# Nanobody recognition of an Arthrobacter cold shock protein

A site built mainly from aliphatic side chains offers little polar chemistry to orient a binder, which must cover its nonpolar surface without stranding nearby charges or backbone groups. The target here, a cold shock CspA family protein from Arthrobacter, posed this problem across its strands and adjoining loops.

Target sequence: MNSARAKAMVCFWKAEEGWGELILPDGKKCFAHFSVIEQSGGYRSLKAGDLVDVEWTAASQDEYAFVAVSIQPL

Starting nanobody (VHH): EVQLLESGGGEVQPGGSLRLSCAASGFTFSIEAMSWYRQAPGKQREWVSTILDDGTIFYAESVKGRFTISRDNAKNTLYLQMSSLRAEDTAVYYCAALTVDIANGKFRRYWGQGTLVTVKP

Folding the sequences together gives this model.
Amino acid sequence: MNSARAKAMVCFWKAEEGWGELILPDGKKCFAHFSVIEQSGGYRSLKAGDLVDVEWTAASQDEYAFVAVSIQPL
Amino acid sequence: EVQLLESGGGEVQPGGSLRLSCAASGFTFSIEAMSWYRQAPGKQREWVSTILDDGTIFYAESVKGRFTISRDNAKNTLYLQMSSLRAEDTAVYYCAALTVDIANGKFRRYWGQGTLVTVKP
Repeated sequence: MNSARAKAMVCFWKAEEGWGELILPDGKKCFAHFSVIEQSGGYRSLKAGDLVDVEWTAASQDEYAFVAVSIQPL
Repeated sequence: EVQLLESGGGEVQPGGSLRLSCAASGFTFSIEAMSWYRQAPGKQREWVSTILDDGTIFYAESVKGRFTISRDNAKNTLYLQMSSLRAEDTAVYYCAALTVDIANGKFRRYWGQGTLVTVKP
């Protein structure tokens, strides 16, 4: 298991593309795709300033060194 | 009845400082996070800063290094110390609180009425 969980804040979200950036408590920037949002029914999207519970891992995605693998909106 | 009441807004010169307060009352559930948002005329409301119940702090990039969020848990009061103010910081500033009902795990967000900050050109 090479993942961790933390509370994170959505830095920005590109709704038309379905992805955005999270900032972790230690300042790390994390890539987030809409497909990992844990939500029963409805539209999977976030907004800047949203607080989430994120499971993340060290992985390469574009210029990001950290990637979300599960997001629970709060 | 849950209430969030902002205060401390006013007019200030560029480069100046201002301290906002948000008094929280009537909450029967744990407050997990408190936040500041702002809305400039003709723009969408934007997130400014958040402080979690464990003291973890987040800032929007546009205010990092100039604004300081803090919370006095004994007084249920949220603060925003603003310094090096610029014309683009002119906005109505809103306090928000995120609560959780521990019995059912449901989150709810509450909003204040806002306080106006004007940075003169």

All structures were computational predictions, and all outcomes were calculated from their interfaces rather than measured. Numbering is sequential along each chain, not by an antibody scheme. Each mutant was made from, and compared with, the best binder so far, called the template.

In the starting model, binder framework residue Trp47 lay against target Met9, Ala48 and Gly49. In the binder's CDR2, Thr50, Leu52, Thr56 and Phe58 covered target Lys7, Ala8, Met9, Ile23, Pro25 and Leu51. Leu98 and Phe107 of CDR3 met target Leu74, and Glu32 of CDR1 formed a salt bridge with target Lys7.

## CDR2 and its neighbours

The binder with Leu52 to Gly and Phe58 to Ile was a far weaker predicted hit than the starting template. Leu52 had rested on target Lys7 and Leu51, and Phe58 on target Ala8, Met9, Ile23 and Pro25. The mutant could not be placed reliably, plausibly because both mutations removed nonpolar surface.

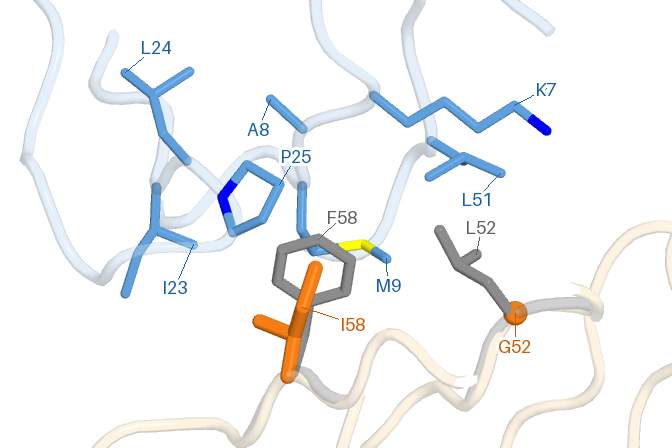
Phe58 to Ile and Leu52 to Gly, overlaid on the template pose, with old side chains gray, new ones orange and target residues, including Met9, Pro25 and Leu51, blue. Dashes in these pictures mark polar contacts in a single prediction; the discussion ignores those that don't recur across predictions.

After Ala33 to Val and Thr50 to Trp, modelled binding deteriorated sharply, leaving no dependable pose. Ala33 had only grazed target Leu51, while Thr50 had sat against target Met9. The larger pair may not have fitted between the proteins.

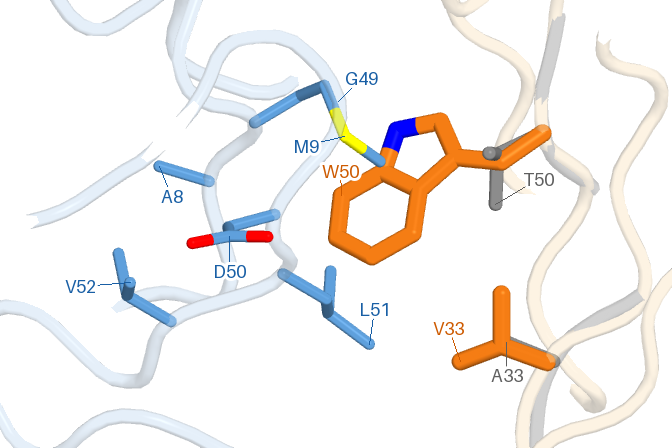
Thr50 to Trp and Ala33 to Val, overlaid on the template pose near target Met9, Gly49 and Leu51.

Leu52 to Thr and Phe58 to Tyr greatly worsened predicted affinity, and the binding geometry became uncertain. Both mutations put hydroxyls where hydrocarbon had met the target, at Lys7 and Leu51 and around Met9 and Pro25. Burying an unpaired hydroxyl is costly, although neither mutation was tested alone.

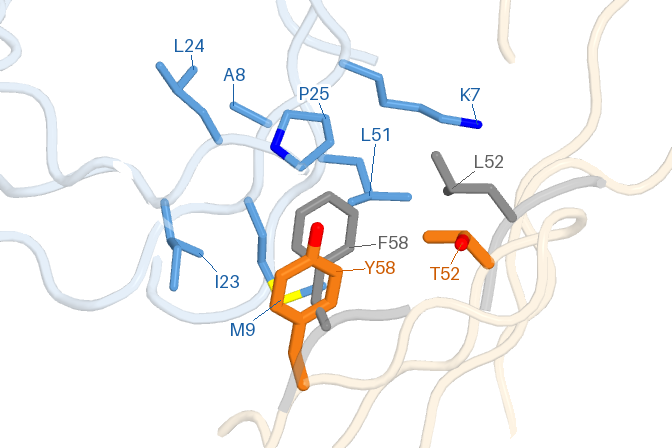
Phe58 to Tyr and Leu52 to Thr beside target Lys7, Met9, Pro25 and Leu51.

With Phe58 to Trp and Phe107 to Trp, computed binding appeared greatly enhanced, and this mutant became the template. Trp58 kept the phenyl ring's partners, added target Leu24 and Leu51, and hydrogen bonded to the target backbone at Ile23 and Leu24. Indole offers a broader face and an NH donor, which probably suited this patch. Trp107 stayed on target Leu74, while binder Glu32 lost its salt bridge. This comparison could not apportion the gain between the tryptophans.

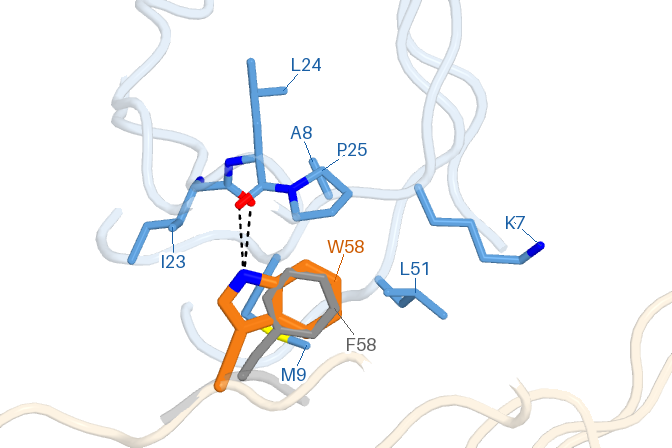
Phe58 to Trp among target Met9, Ile23, Leu24, Pro25 and Leu51.

The binder with Leu52 to Tyr and Thr56 to Leu was predicted to be a much weaker hit than the new template. With no reliable pose, the former contacts of Leu52 with target Lys7 and Leu51, and of Thr56 with target Pro25, could not be followed. Added bulk may have crowded this region.

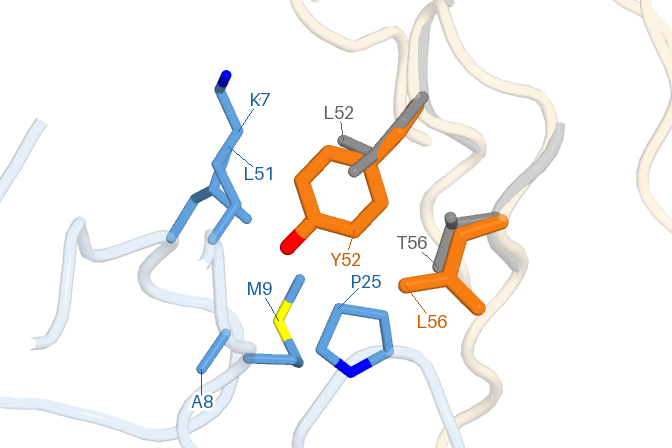
Leu52 to Tyr and Thr56 to Leu, overlaid on the template pose near target Lys7, Pro25 and Leu51.

Following Glu32 to Asp and Trp58 to Leu, predicted binding deteriorated severely, and no convincing complex emerged. Glu32 had no stable target contact in this template, so the likelier cause was loss of the indole, whose broad packing and backbone hydrogen bonds leucine could not reproduce.

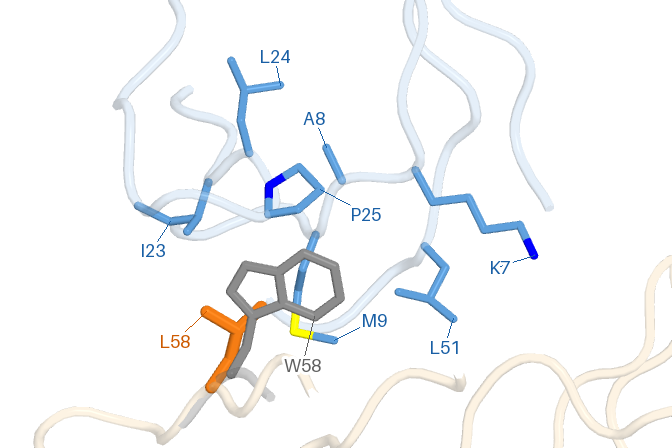
Trp58 to Leu beside target Met9, Ile23, Leu24 and Pro25.

Glu32 to Asn and Thr50 to Leu left expected affinity far worse and the binder's placement unresolved. Of the original pair, only Thr50 had steadily touched the target, at Met9. As with tryptophan earlier, position 50 may have lacked room, but both tests included a second mutation.

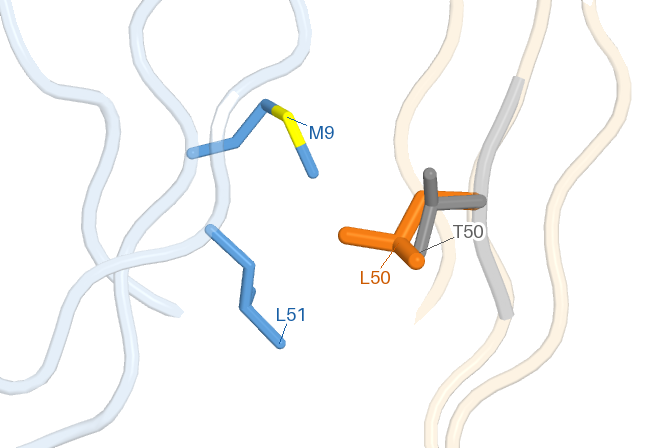
Thr50 to Leu, overlaid on the template pose near target Met9 and Leu51.

In the presence of Leu52 to Trp and Trp58 to Tyr, modelled binding appeared greatly diminished, without a trustworthy pose. A large ring replaced the leucine that had fitted against target Lys7 and Leu51, and tyrosine may have been unable to match the indole's bonds to the target backbone.

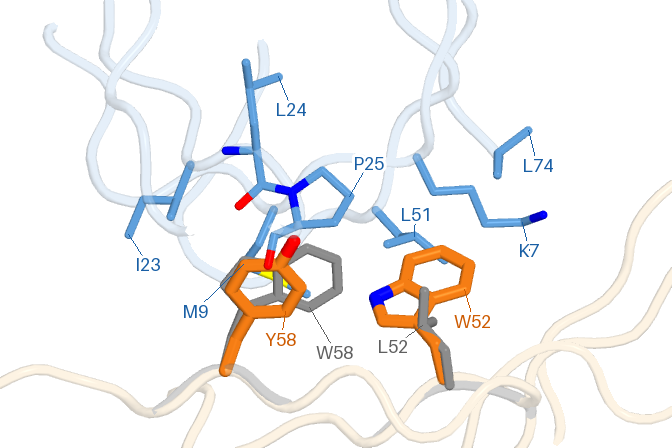
Trp58 to Tyr and Leu52 to Trp, overlaid on the template pose near target Lys7, Ile23, Pro25 and Leu51.

## Binder positions 58 and 107

The binder with Trp107 to Phe alone was a weaker predicted hit than the template. Either ring lay against target Leu74, but with phenylalanine, binder Trp58 lost its hydrogen bond to target Ile23. Trp107 thus seemed to have contributed to the earlier gain, perhaps by influencing how the binder sat.

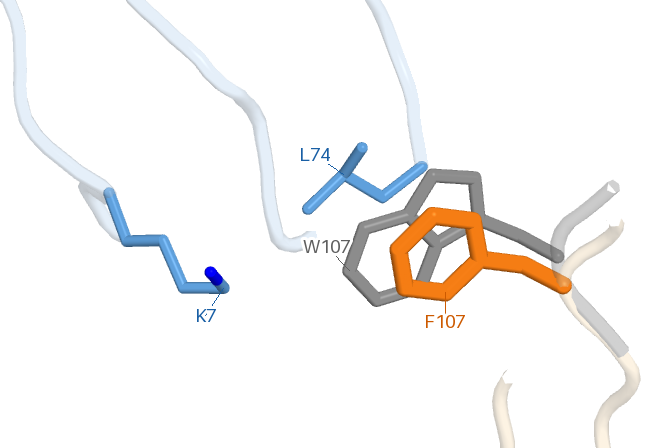
Trp107 to Phe beside target Lys7 and Leu74.

After Trp58 to Gly, computed binding deteriorated steeply. Glycine merely brushed target Met9, and the binder shifted. Its Tyr37 lost a hydrogen bond to the target Gly49 backbone, and its Thr56 left target Pro25. New contacts from binder Glu32, Trp47 and Leu52 to target Lys7, Cys11 and Met9, respectively, did not compensate. This single mutation supported an anchoring role for Trp58.

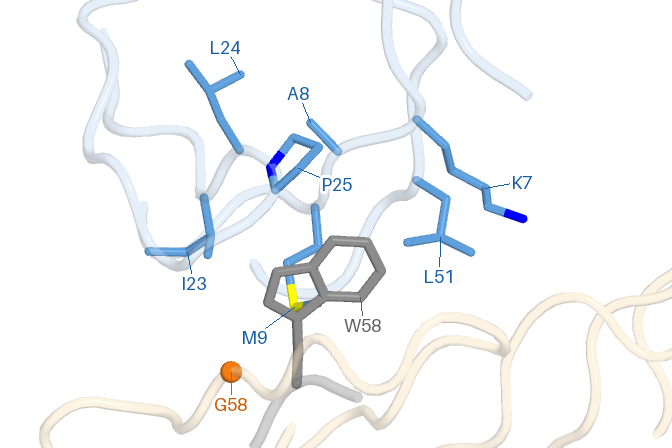
Trp58 to Gly among target Met9, Ile23, Leu24 and Pro25.

Ala33 to Thr together with Trp107 to Phe greatly worsened predicted affinity and gave no credible pose. The reversion beside target Leu74 had cost less alone, suggesting that a branched side chain was poorly tolerated where Ala33 approached target Leu51. The earlier valine mutant was consistent with this reading.

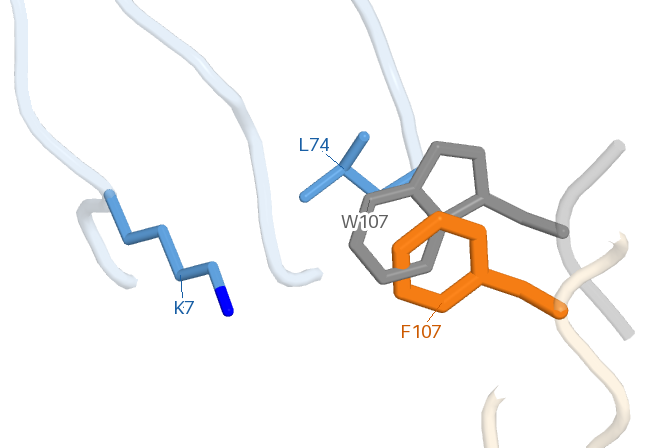
Trp107 to Phe in the double mutant, near target Lys7 and Leu74.

## CDR3 and the edge near target Lys7

With Ile102 to Thr and Asn104 to Thr, predicted binding appeared enhanced, and both mutations entered the template. Neither position made a persistent target contact before or after, so the contacts did not explain the gain.

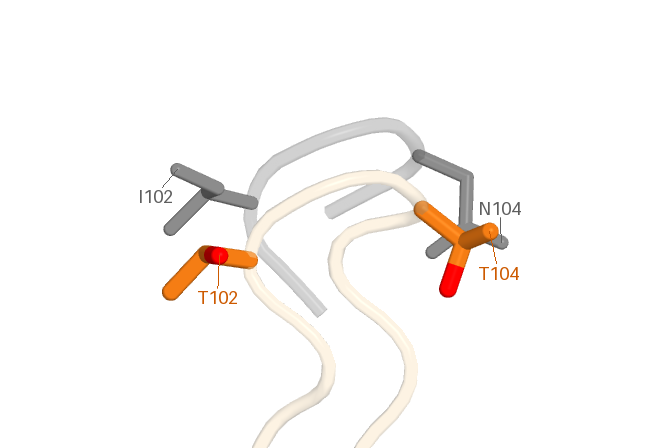
Ile102 to Thr and Asn104 to Thr, with no target residue close enough to be drawn.

The binder with Trp107 to Arg was a stronger predicted hit and became the template. Arginine preserved packing against target Leu74, although its charge lay near the similarly charged target Lys7. Binder Glu32 regained its salt bridge to that lysine, and binder Arg109 gained a hydrogen bond to the target Leu74 backbone, while binder Leu98 left target Leu51. The new polar contacts may have outweighed the repulsion and lost packing.

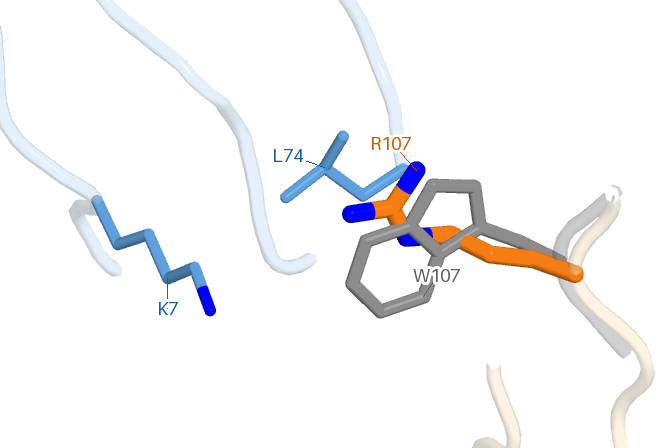
Trp107 to Arg beside target Lys7 and Leu74.

Following Glu32 to Arg and Leu52 to Gln, modelled binding deteriorated drastically, and the complex was no longer well defined. The first mutation reversed the charge paired with target Lys7, and the second put an amide where leucine had covered target Lys7 and Leu51. Either could have been responsible.

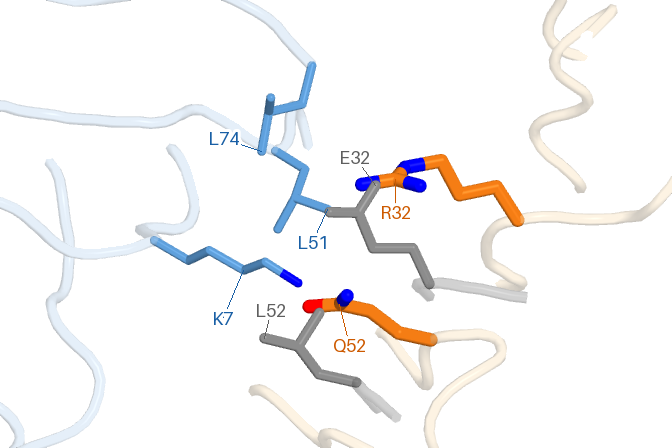
Leu52 to Gln and Glu32 to Arg near target Lys7, Leu51 and Leu74.

## Contacts around target Leu74

Leu98 to Phe and Arg107 to Gln made computed affinity much worse, with no reliable placement. Both original side chains had leaned on target Leu74, the last residue of the modelled chain. A rigid ring and a shorter, neutral side chain may have fitted it less well.

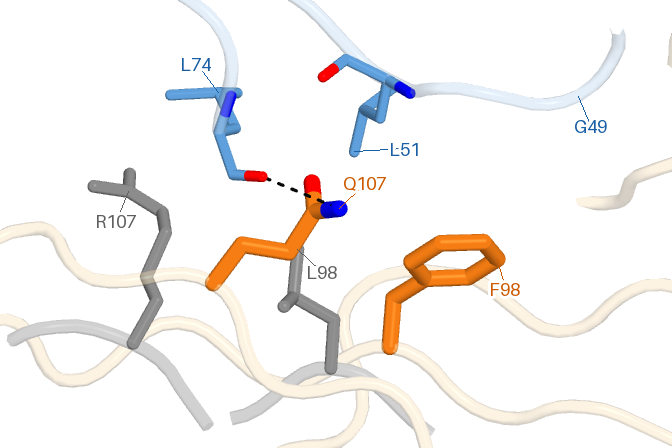
Arg107 to Gln and Leu98 to Phe near target Gly49, Leu51 and Leu74.

In the presence of Arg109 to Tyr, predicted binding appeared strongly diminished. The hydrogen bond to the target Leu74 backbone gave way to glancing contact with target Leu51 and Leu74. Binder Trp47 also left target Ala48, and binder Trp58 lost its bond to target Ile23. Separating binder Arg107 from target Lys7 did not offset these losses, suggesting that Arg109 helped seat the wider interface.

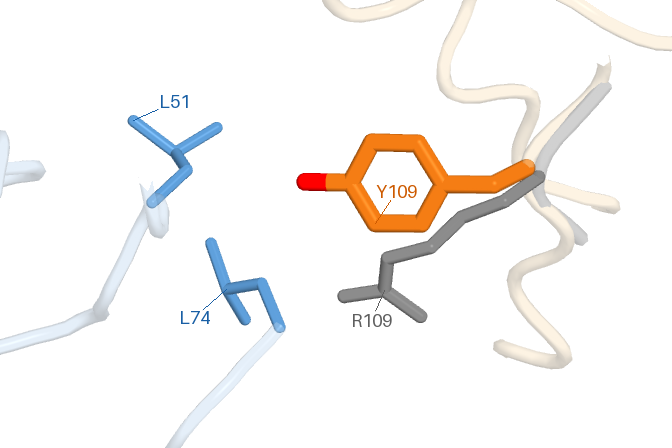
Arg109 to Tyr beside target Leu51 and Leu74.

The binder with Leu98 to Trp and Arg109 to Met was a far weaker modelled hit than the template. Trp98 met target Asp50 and Leu51 instead of Leu74, and Met109, lacking a side-chain donor, made no lasting contact. Binder Trp58 again lost its bond to target Ile23. The new packing apparently could not replace these interactions.

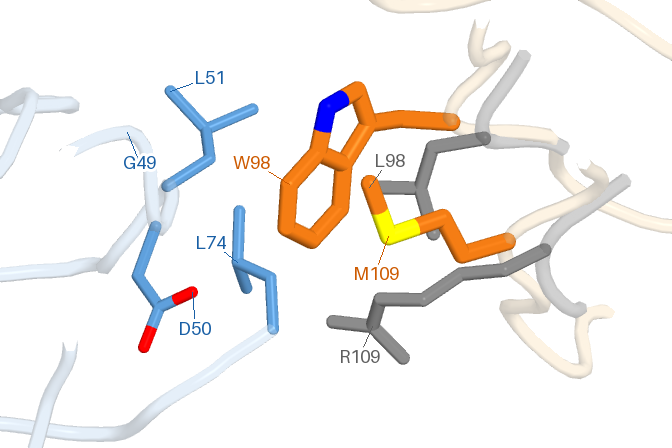
Leu98 to Trp and Arg109 to Met near target Asp50, Leu51 and Leu74.

After Leu98 to Arg and Arg109 to Asn, expected binding deteriorated greatly. Arg98 took over hydrogen bonding to the target Leu74 backbone, but the leucine's packing was gone, Asn109 had no steady partner, and binder Trp58 lost its bond to target Ile23. Supplying the donor from another position therefore seemed insufficient.

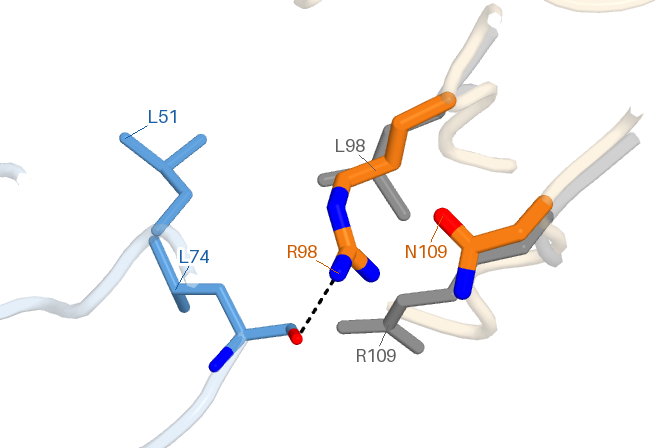
Leu98 to Arg and Arg109 to Asn beside target Leu51 and Leu74.

Trp58 to Phe and Arg107 to Phe sharply worsened predicted affinity. Phe58 retained only target Met9, Ile23 and Pro25, without the backbone hydrogen bonds. Phe107 still touched target Leu74, but binder Arg109 lost its bond there. Nonpolar contact alone appeared to be a poor substitute for packing combined with hydrogen bonding.

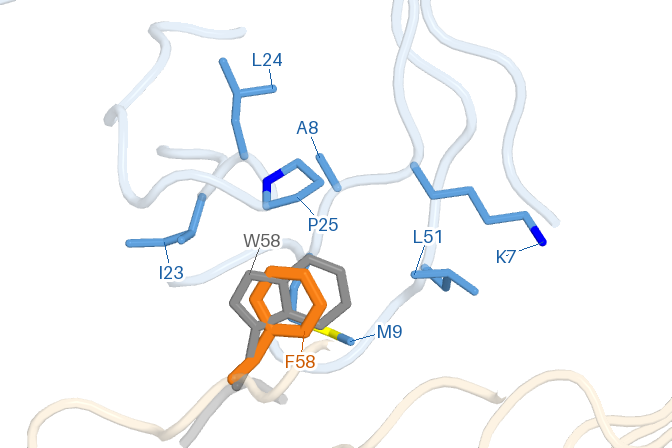
Trp58 to Phe among target Met9, Ile23, Leu24 and Pro25.

## The assembled interface

The best design carried Phe58 to Trp, Ile102 to Thr, Asn104 to Thr and Phe107 to Arg. It was predicted to bind far better than the starting nanobody, with a confidently modelled interface.

Final sequence: EVQLLESGGGEVQPGGSLRLSCAASGFTFSIEAMSWYRQAPGKQREWVSTILDDGTIWYAESVKGRFTISRDNAKNTLYLQMSSLRAEDTAVYYCAALTVDTATGKRRRYWGQGTLVTVKP

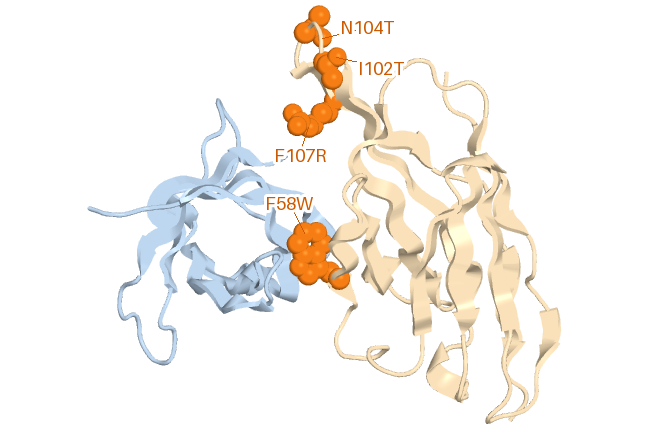
The final complex, with the target pale blue, the binder pale orange and side chains that differ from the start as orange spheres.

The predictions favored a binder that covered the target's nonpolar strands while hydrogen bonding to its backbone. The clearest preferences were for tryptophan at binder position 58, reaching target Ile23 and Leu24, and arginine at 109, reaching target Leu74. At 107, arginine was favored over tryptophan, and tryptophan over phenylalanine. Threonines at 102 and 104 helped as a pair, for no evident reason. The preferred model also retained binder Glu32 opposite target Lys7, binder Thr56 on target Pro25, and the framework contacts of Tyr37 and Trp47, which were never mutated.

The predictions also favored keeping small residues at binder positions 33 and 50 and leucines at 52 and 98, although that evidence came from paired mutations. They argued against adding bulk at those positions, making the leucines polar, or removing the side chains at 58 and 109 that bonded to the target backbone.